# Mutating a minibinder against a sigma 54 modulation/S30EA-like protein

The target, a sigma 54 modulation/S30EA-like ribosomal protein from Anaeroplasma, possibly one domain of it: MADFITSENAKSLELQTHYYKATYEQLKEEYMHILNKEHYKIVSENDDYCEVYAEAPHMEVIAKITQLDPANPETSIDFEVHADFVVGAAKRATAFIKDVLEKLEEKFEFKGVSLHK

The starting binder, 75 residues long: QRDRRRGLRSISITTVVDRLRADGNITRRTINSTYYKDDDGNLYSTHSVTVAVRPIDGDEWTVVTTESQDLVRLR

Backbone model:
């Protein structure tokens, strides 16, 4: 069983917190759109804690979508991806993070990683 | 180990937000969000929030509050 986490100070840039020029609502909406297109099951949305919980076979994902200043359209996304201990699950979990972040960058201006340590 | 076979599994994410207050203190709000499944496929969530304070020129945090939700069934 493997966990793949993004954070502000992750050792690799791929796993650092990514920031986009978008509001919370815009980034969440696009994230959920990506999830739906990729056939992930969105099980819970919690705007009080700015989280989306989704599932795929052998994989669970928490996304944390954070806009620190309501007047500044700069929003980050972080993931906790949990993969079952079966063939292919860890590779799918790793690919999920990279794929989502690339797709978000196609839609919104990428501002950088780890901007608010 | 019997608890391992019960299959309770969880994933969590931690969020930390620091804010400078007018009184010269920094407050840190730490949110731990946990989602877990039992062996029957029931899904639950819980959130805990800890607030700690330090002076802007200090290096030690003092915990002021810790609150946790009861488990919320999602499915």
């Amino acid at each position: 069983m493997a966990d793949f986490i993004t954070s502000e100070n992750a050792k690799s840039l791929e796993l650092q917190t990514h920031y986009y020029k978008a509001t919370y609502e815009q980034l969440k909406e696009e994230y959920m759109h990506i999830l739906n297109k990729e056939h992930y099951k969105i099980v819970s949305e919690n705007d009080d804690y700015c989280e989306v919980y989704a599932e795929a076979p052998h994989m669970e994902v928490i996304a944390k979508i954070t806009q620190l200043d309501p007047a500044n359209p700069e929003t980050s996304i972080d993931f906790e991806v949990h993969a079952d201990f079966v063939v292919g699950a860890a590779k799918r979990a790793t690919a999920f993070i990279k794929d989502v972040l690339e797709k978000l960058e196609e839609k919104f201006e990428f501002k950088g990683v780890s901007l608010h340590k | 180990q019997r608890d391992r076979r019960r299959g309770l599994r969880s994933i969590s994410i931690t969020t930390v937000v620091d804010r400078l207050r007018a009184d010269g203190n920094i407050t840190r709000r730490t949110i731990n969000s946990t989602y877990y499944k039992d062996d029957d496929g029931n899904l639950y969530s819980t959130h805990s929030v800890t607030v700690a304070v330090r002076p802007i020129d200090g290096d030690e945090w003092t915990v002021v509050t810790t609150e946790s939700q009861d488990l919320v069934r999602l499915r």

The site lies mostly on the target's β-strands. It combines nonpolar surfaces on V43, Y49, Y53 and I62 with charged groups, including E51, E55, E60, K64 and E80. The binder meets it with strands of its own.

All structures here, and all gains, losses and ties, are computed rather than measured. Each mutant is built on and compared with the baseline, the best design so far.

## R75M

R75M sharply lowers predicted affinity. In the baseline, R75 on the binder's fifth strand forms a salt bridge with target E55. Methionine is long but uncharged and cannot make that bridge, a plausible reason why the mutant has no reliable modelled placement.

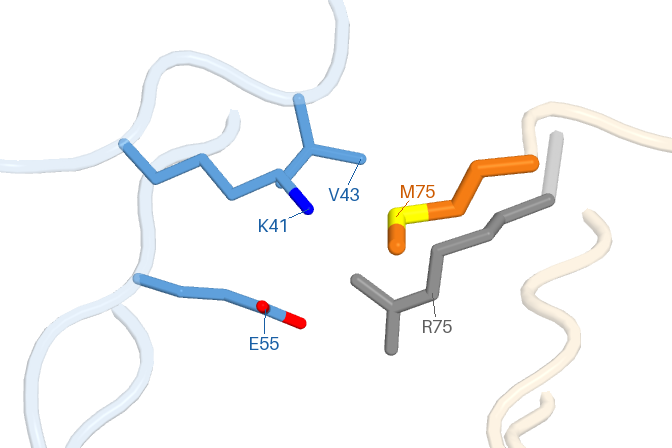
R75M near target K41, V43 and E55, with the old side chain gray, the new one orange and target residues blue. Here and below, any dashes link polar atoms that lie close in one sampled model; only those that persist from model to model count as bonds in the text.

## R9N and S12Y

With R9N and S12Y, predicted association deteriorates. On the binder's first strand, R9 pairs with target E60 and D84, whereas N9 finds no lasting partner. Y12, like the serine before it, only grazes the target. Some packing appears elsewhere, but binder K37 loses its bridge to target E55. Lost charge pairing may be responsible, although the two mutations are not separated here.

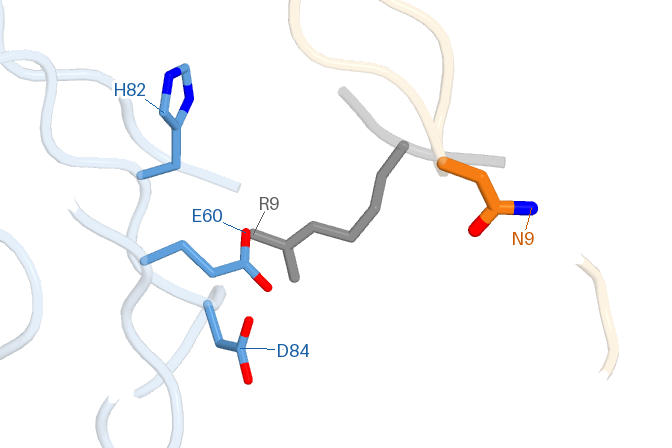
R9N with target E60, H82 and D84.

## I31F

Consider I31F. Relative to the baseline, predicted affinity is lowered. I31, on the binder's second strand, rests against target Y49. Phenylalanine is also hydrophobic, but the mutant's position is uncertain, suggesting that the spot needs a particular shape.

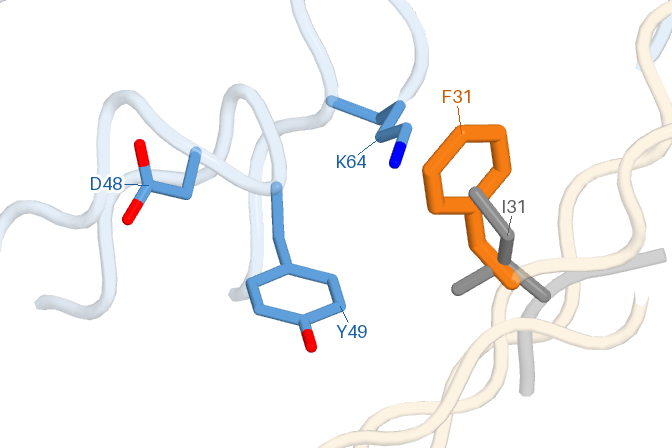
I31F with target D48, Y49 and K64.

## L43F

With L43F, computed affinity falls steeply. L43, on the binder's third strand, nestles against target V43 and Y53. No convincing complex emerges with phenylalanine, whose broad, rigid ring may fit poorly between them.

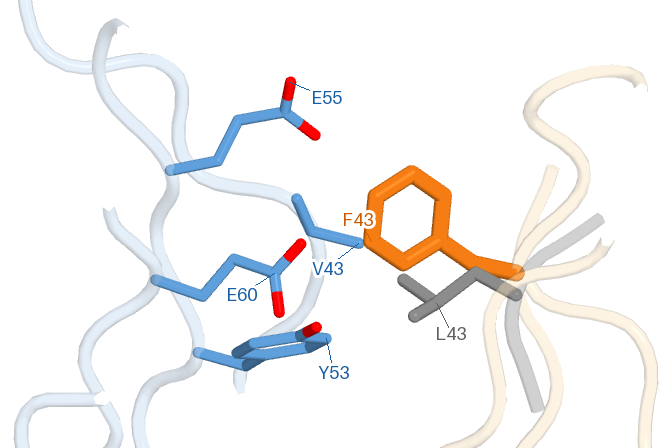
L43F with target V43, Y53, E55 and E60.

## R9S

R9S gives a worse predicted binder, with no well-defined docking. Serine is too short and lacks the charge to replace arginine's bridges to target E60 and D84. This single mutation supports the inference that losing R9 also hurt the earlier double mutant.

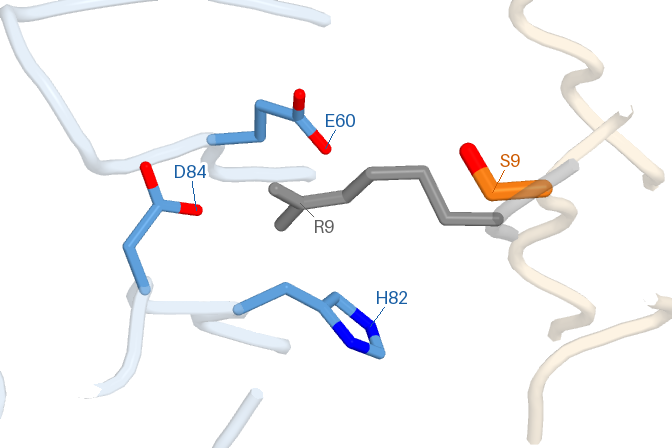
R9S with target E60, H82 and D84.

## I13R and K37R

Under I13R and K37R, modelled affinity moves far downward. Binder I13, on the first strand, leans on target I62, while binder K37, on the second, pairs with target E55 and E60. K37R preserves charge, whereas I13R brings a long cation near target K64. The latter looks more disruptive, but the complex is too uncertain to assign blame.

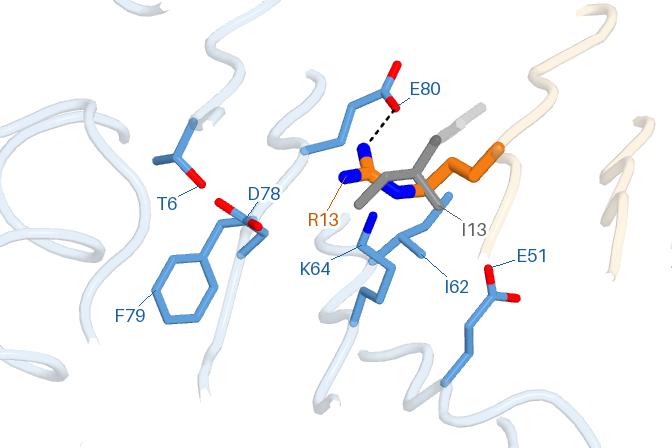
I13R amid target residues including E51, I62, K64 and E80.

## L74Q

L74Q lowers predicted affinity and leaves the binding mode unresolved. L74, on the binder's fifth strand, merely brushes target S44, so its contacts do not explain the cost of a polar replacement.

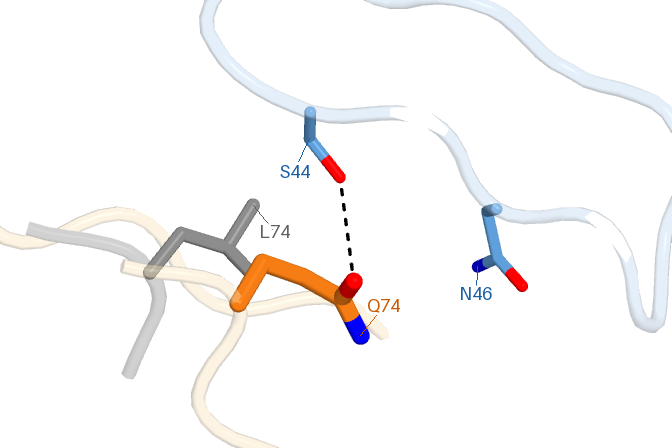
L74Q with target S44 and N46.

## S12Y and S33R

With S12Y and S33R, predicted association seems to hold. Binder S33, on the second strand, hydrogen-bonds to target E51. Arginine makes this a salt bridge and also lies against target Y49, while binder Y12 stays peripheral.

The binder shifts, gaining contacts with target K64, C50 and P70 but losing others with E80, I62 and E51. These changes may cancel, and neither mutation is carried forward.

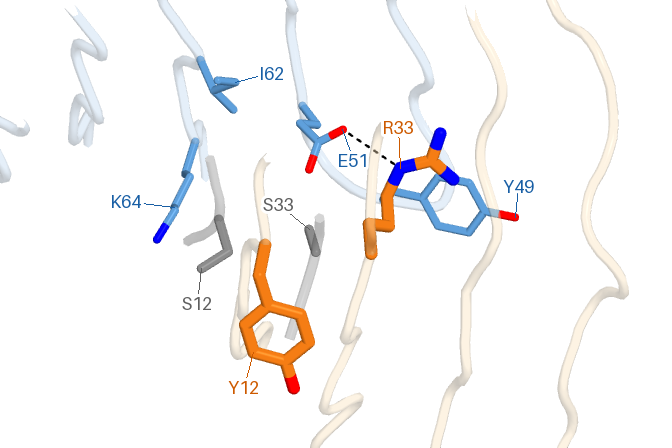
S33R and S12Y with target Y49, E51, I62 and K64.

## S33F

Consider S33F. Predicted affinity is greatly lowered, and the mutant cannot be placed reliably. Serine and arginine can both donate a hydrogen bond to target E51, but phenylalanine cannot. Since the large arginine is tolerated alongside S12Y, polarity probably matters more here than size.

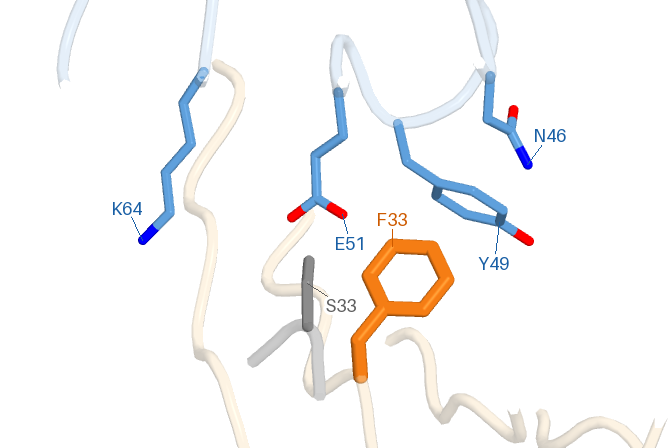
S33F with target N46, Y49, E51 and K64.

## Y35N

With Y35N, expected affinity falls sharply. Y35, on the binder's second strand, does double duty: its ring contacts target Y53 and I62, and its hydroxyl bonds to E51. Asparagine probably lacks the surface and reach for these jobs, and no dependable arrangement is found.

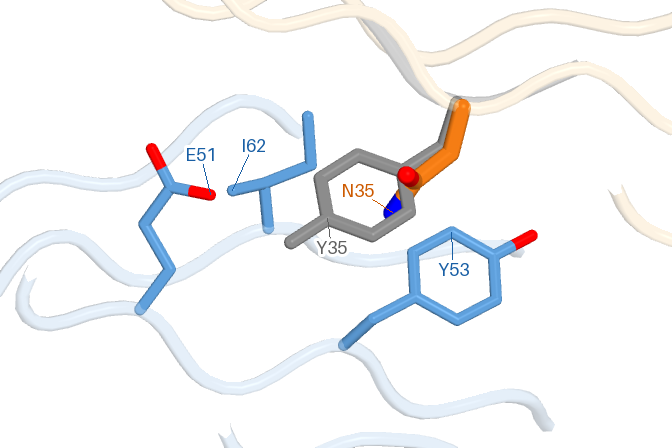
Y35N laid onto the baseline's pose, with target E51, Y53 and I62.

## H47E and Q69V

H47E with Q69V gives a much worse predicted binder, of uncertain orientation. H47, on the binder's third strand, touches target Y49 and hydrogen-bonds to E51. Q69, on the fourth, has no persistent target contact. A glutamate at 47 could repel target E51, though a contribution from the valine cannot be excluded.

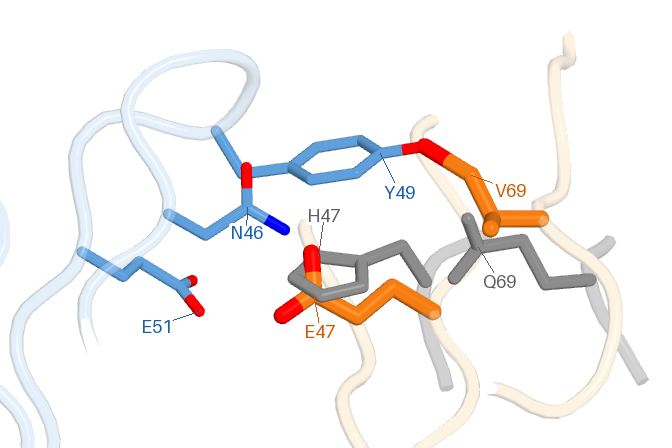
H47E and Q69V with target N46, Y49 and E51.

## R75E

Under R75E, predicted affinity moves downward, and the docking is again unclear. Glutamate puts a like charge where arginine paired with target E55. Both replacements at 75 thus point to the value of that bridge, although the contacts do not explain why charge reversal costs less than methionine.

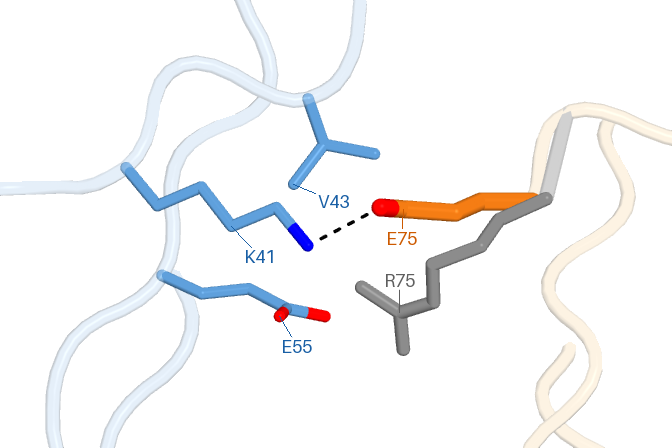
R75E with target K41, V43 and E55.

## I13T

I13T raises predicted affinity. Threonine, β-branched like isoleucine, keeps the contact with target I62. It also packs against target K64 and hydrogen-bonds to K64 and E80, so a small polar group appears to suit this partly charged patch.

The binder shifts: its T14 makes a backbone hydrogen bond to target K64, its T15 bonds to E51, and its V17 meets C50. Binder I11 leaves target I62 and E80, and binder H47 releases E51. This mutant becomes the baseline.

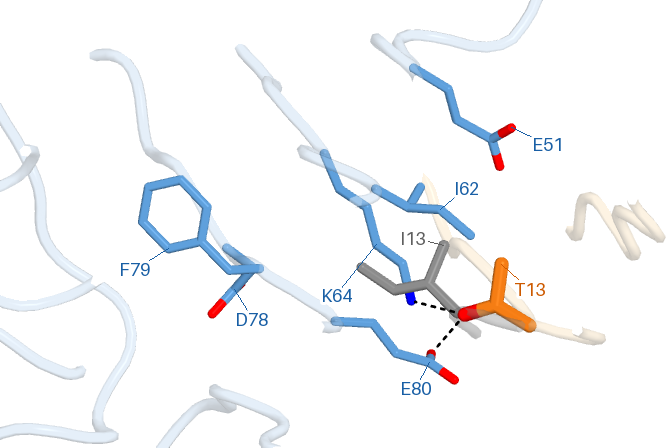
I13T amid target residues including E51, I62, K64 and E80.

## Y35E and L74F

With Y35E and L74F, modelled association deteriorates badly, leaving no credible complex. Y35E removes the ring from target Y53 and I62 and brings an acid toward E51. L74F enlarges a binder side chain that now sits against target V43 and S44. Either could hurt, though Y35N already suggests that the tyrosine is hard to replace.

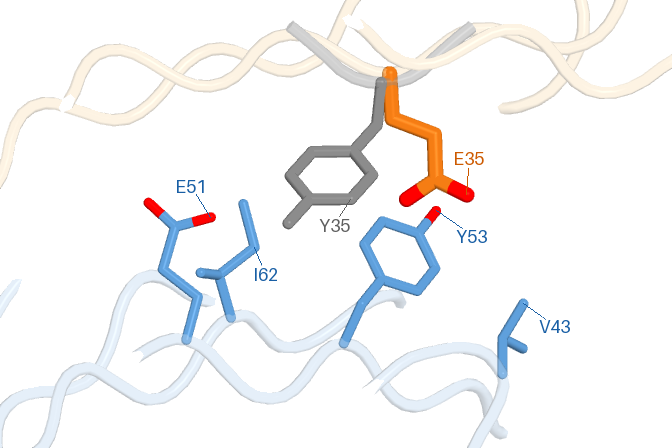
Y35E laid onto the baseline's pose, with target V43, E51, Y53 and I62.

## R19W and Y35W

Consider R19W with Y35W. Predicted affinity is much lowered. On the binder's first strand, R19 rests on target P70, whereas W19 only skims L68. Binder W35 still covers target Y53 and I62 but meets E51 without a hydrogen bond. Binder T15 also loses its bond to E51, while H47 regains one. An aromatic ring alone may be insufficient at 35, but R19W could share the blame.

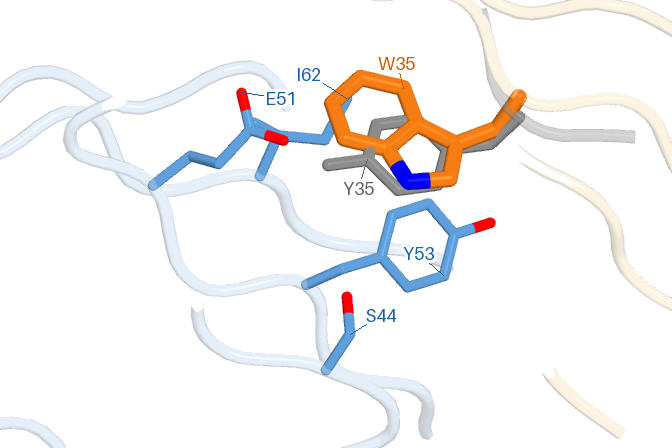
Y35W with target S44, E51, Y53 and I62.

## Q69F

With Q69F, predicted affinity rises. Both side chains, on the binder's fourth strand, make only glancing contact with target Y49, and the gain elsewhere is packing of binder T15 against target E51. These contacts hardly explain the result; phenylalanine may help indirectly by steadying the binder's sheet. Q69F joins I13T in the baseline.

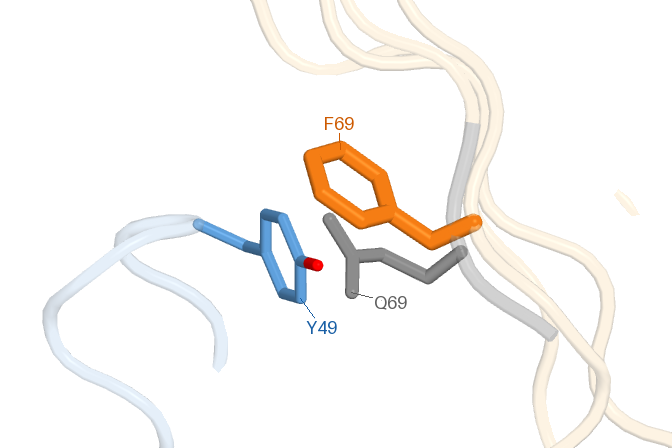
Q69F with target Y49.

## I31M

I31M gives a far worse predicted binder. Methionine still contacts target Y49, and binder F69 now settles against that ring too. However, binder T15 loses its hold on target E51 and K64. Together with I31F, this suggests that compact, branched isoleucine helps seat the binder in a way that other hydrophobic shapes may not.

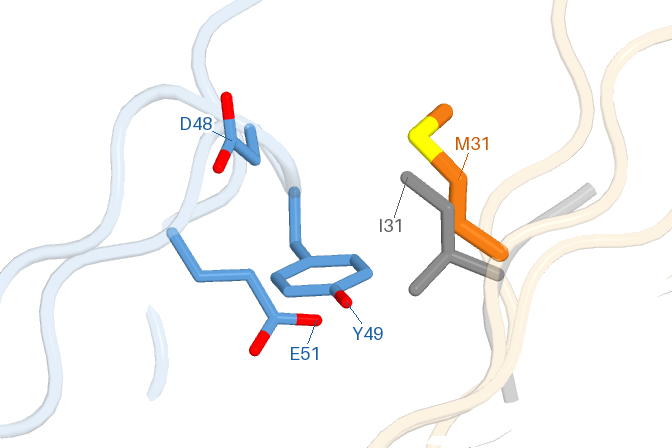
I31M with target D48, Y49 and E51.

## R29K and L43M

Under R29K and L43M, computed affinity moves upward. On the binder's second strand, lysine keeps arginine's hydrogen bond to the backbone of target D48. Methionine keeps leucine's packing against target V43 and Y53, perhaps adapting where rigid phenylalanine cannot. The unchanged contacts do not explain the gain, and neither mutation can be credited alone. Both enter the baseline.

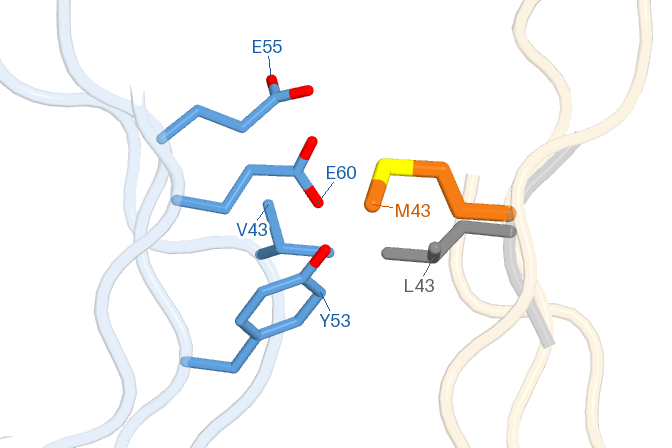
L43M with target V43, Y53, E55 and E60.

## T13D and S33K

T13D with S33K sharply lowers predicted affinity, and no trustworthy pose results. Binder T13 packs against target I62 and K64 and bonds to K64 and E80; aspartate lacks its methyl group and could repel E80. Lysine might replace the bond from binder S33 to target E51, as arginine does, so suspicion leans toward T13D without isolating it. The baseline stands.

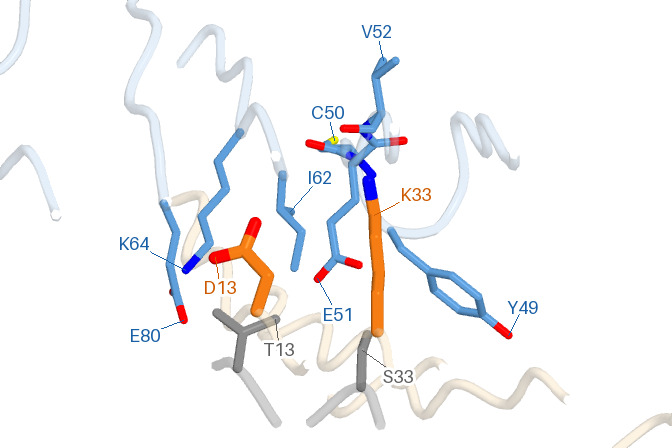
T13D and S33K laid onto the baseline's pose, amid target residues including E51, I62, K64 and E80.

## What the target wants

The best design carries I13T, R29K, L43M and Q69F. It is predicted to bind far better than the start, with a confidently modelled interface.

Its sequence: QRDRRRGLRSISTTTVVDRLRADGNITRKTINSTYYKDDDGNMYSTHSVTVAVRPIDGDEWTVVTTESFDLVRLR

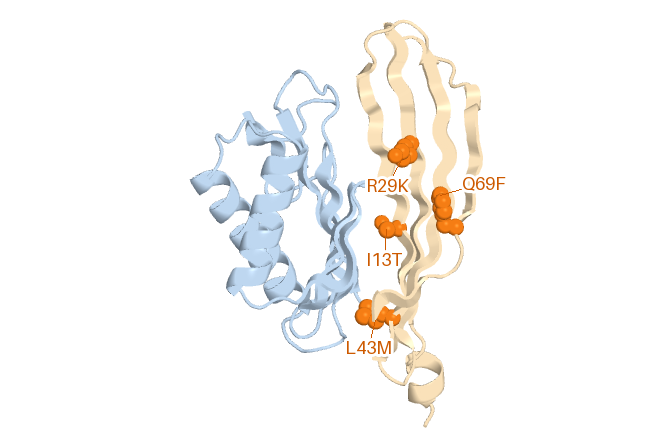
The final complex, with the target pale blue, the binder pale orange and side chains that differ from the start as orange spheres.

The predictions favor closely fitted packing. The binder's Y35 covers target Y53 and I62 while bonding to E51, its I31 rests on target Y49, and methionine or leucine at its position 43 meets target V43 and Y53. Leucine is preferred at binder position 74 and phenylalanine over glutamine at 69, for less clear reasons.

They also favor hydrogen bonding to the target's charged groups, with binder T13 serving target K64 and E80, and binder T15 and S33 serving E51. Positive side chains face the target's acidic edge: binder R9 pairs with E60, K37 with E55 and E60, and R75 with E55, despite the nearby target K41.

The models argue against removing the charge at binder positions 9 and 75, replacing Y35 or I31, or putting phenylalanine at 33 or 43. More tentatively, since the evidence comes from double mutants, they discourage charged residues at 13 and acids facing target E51.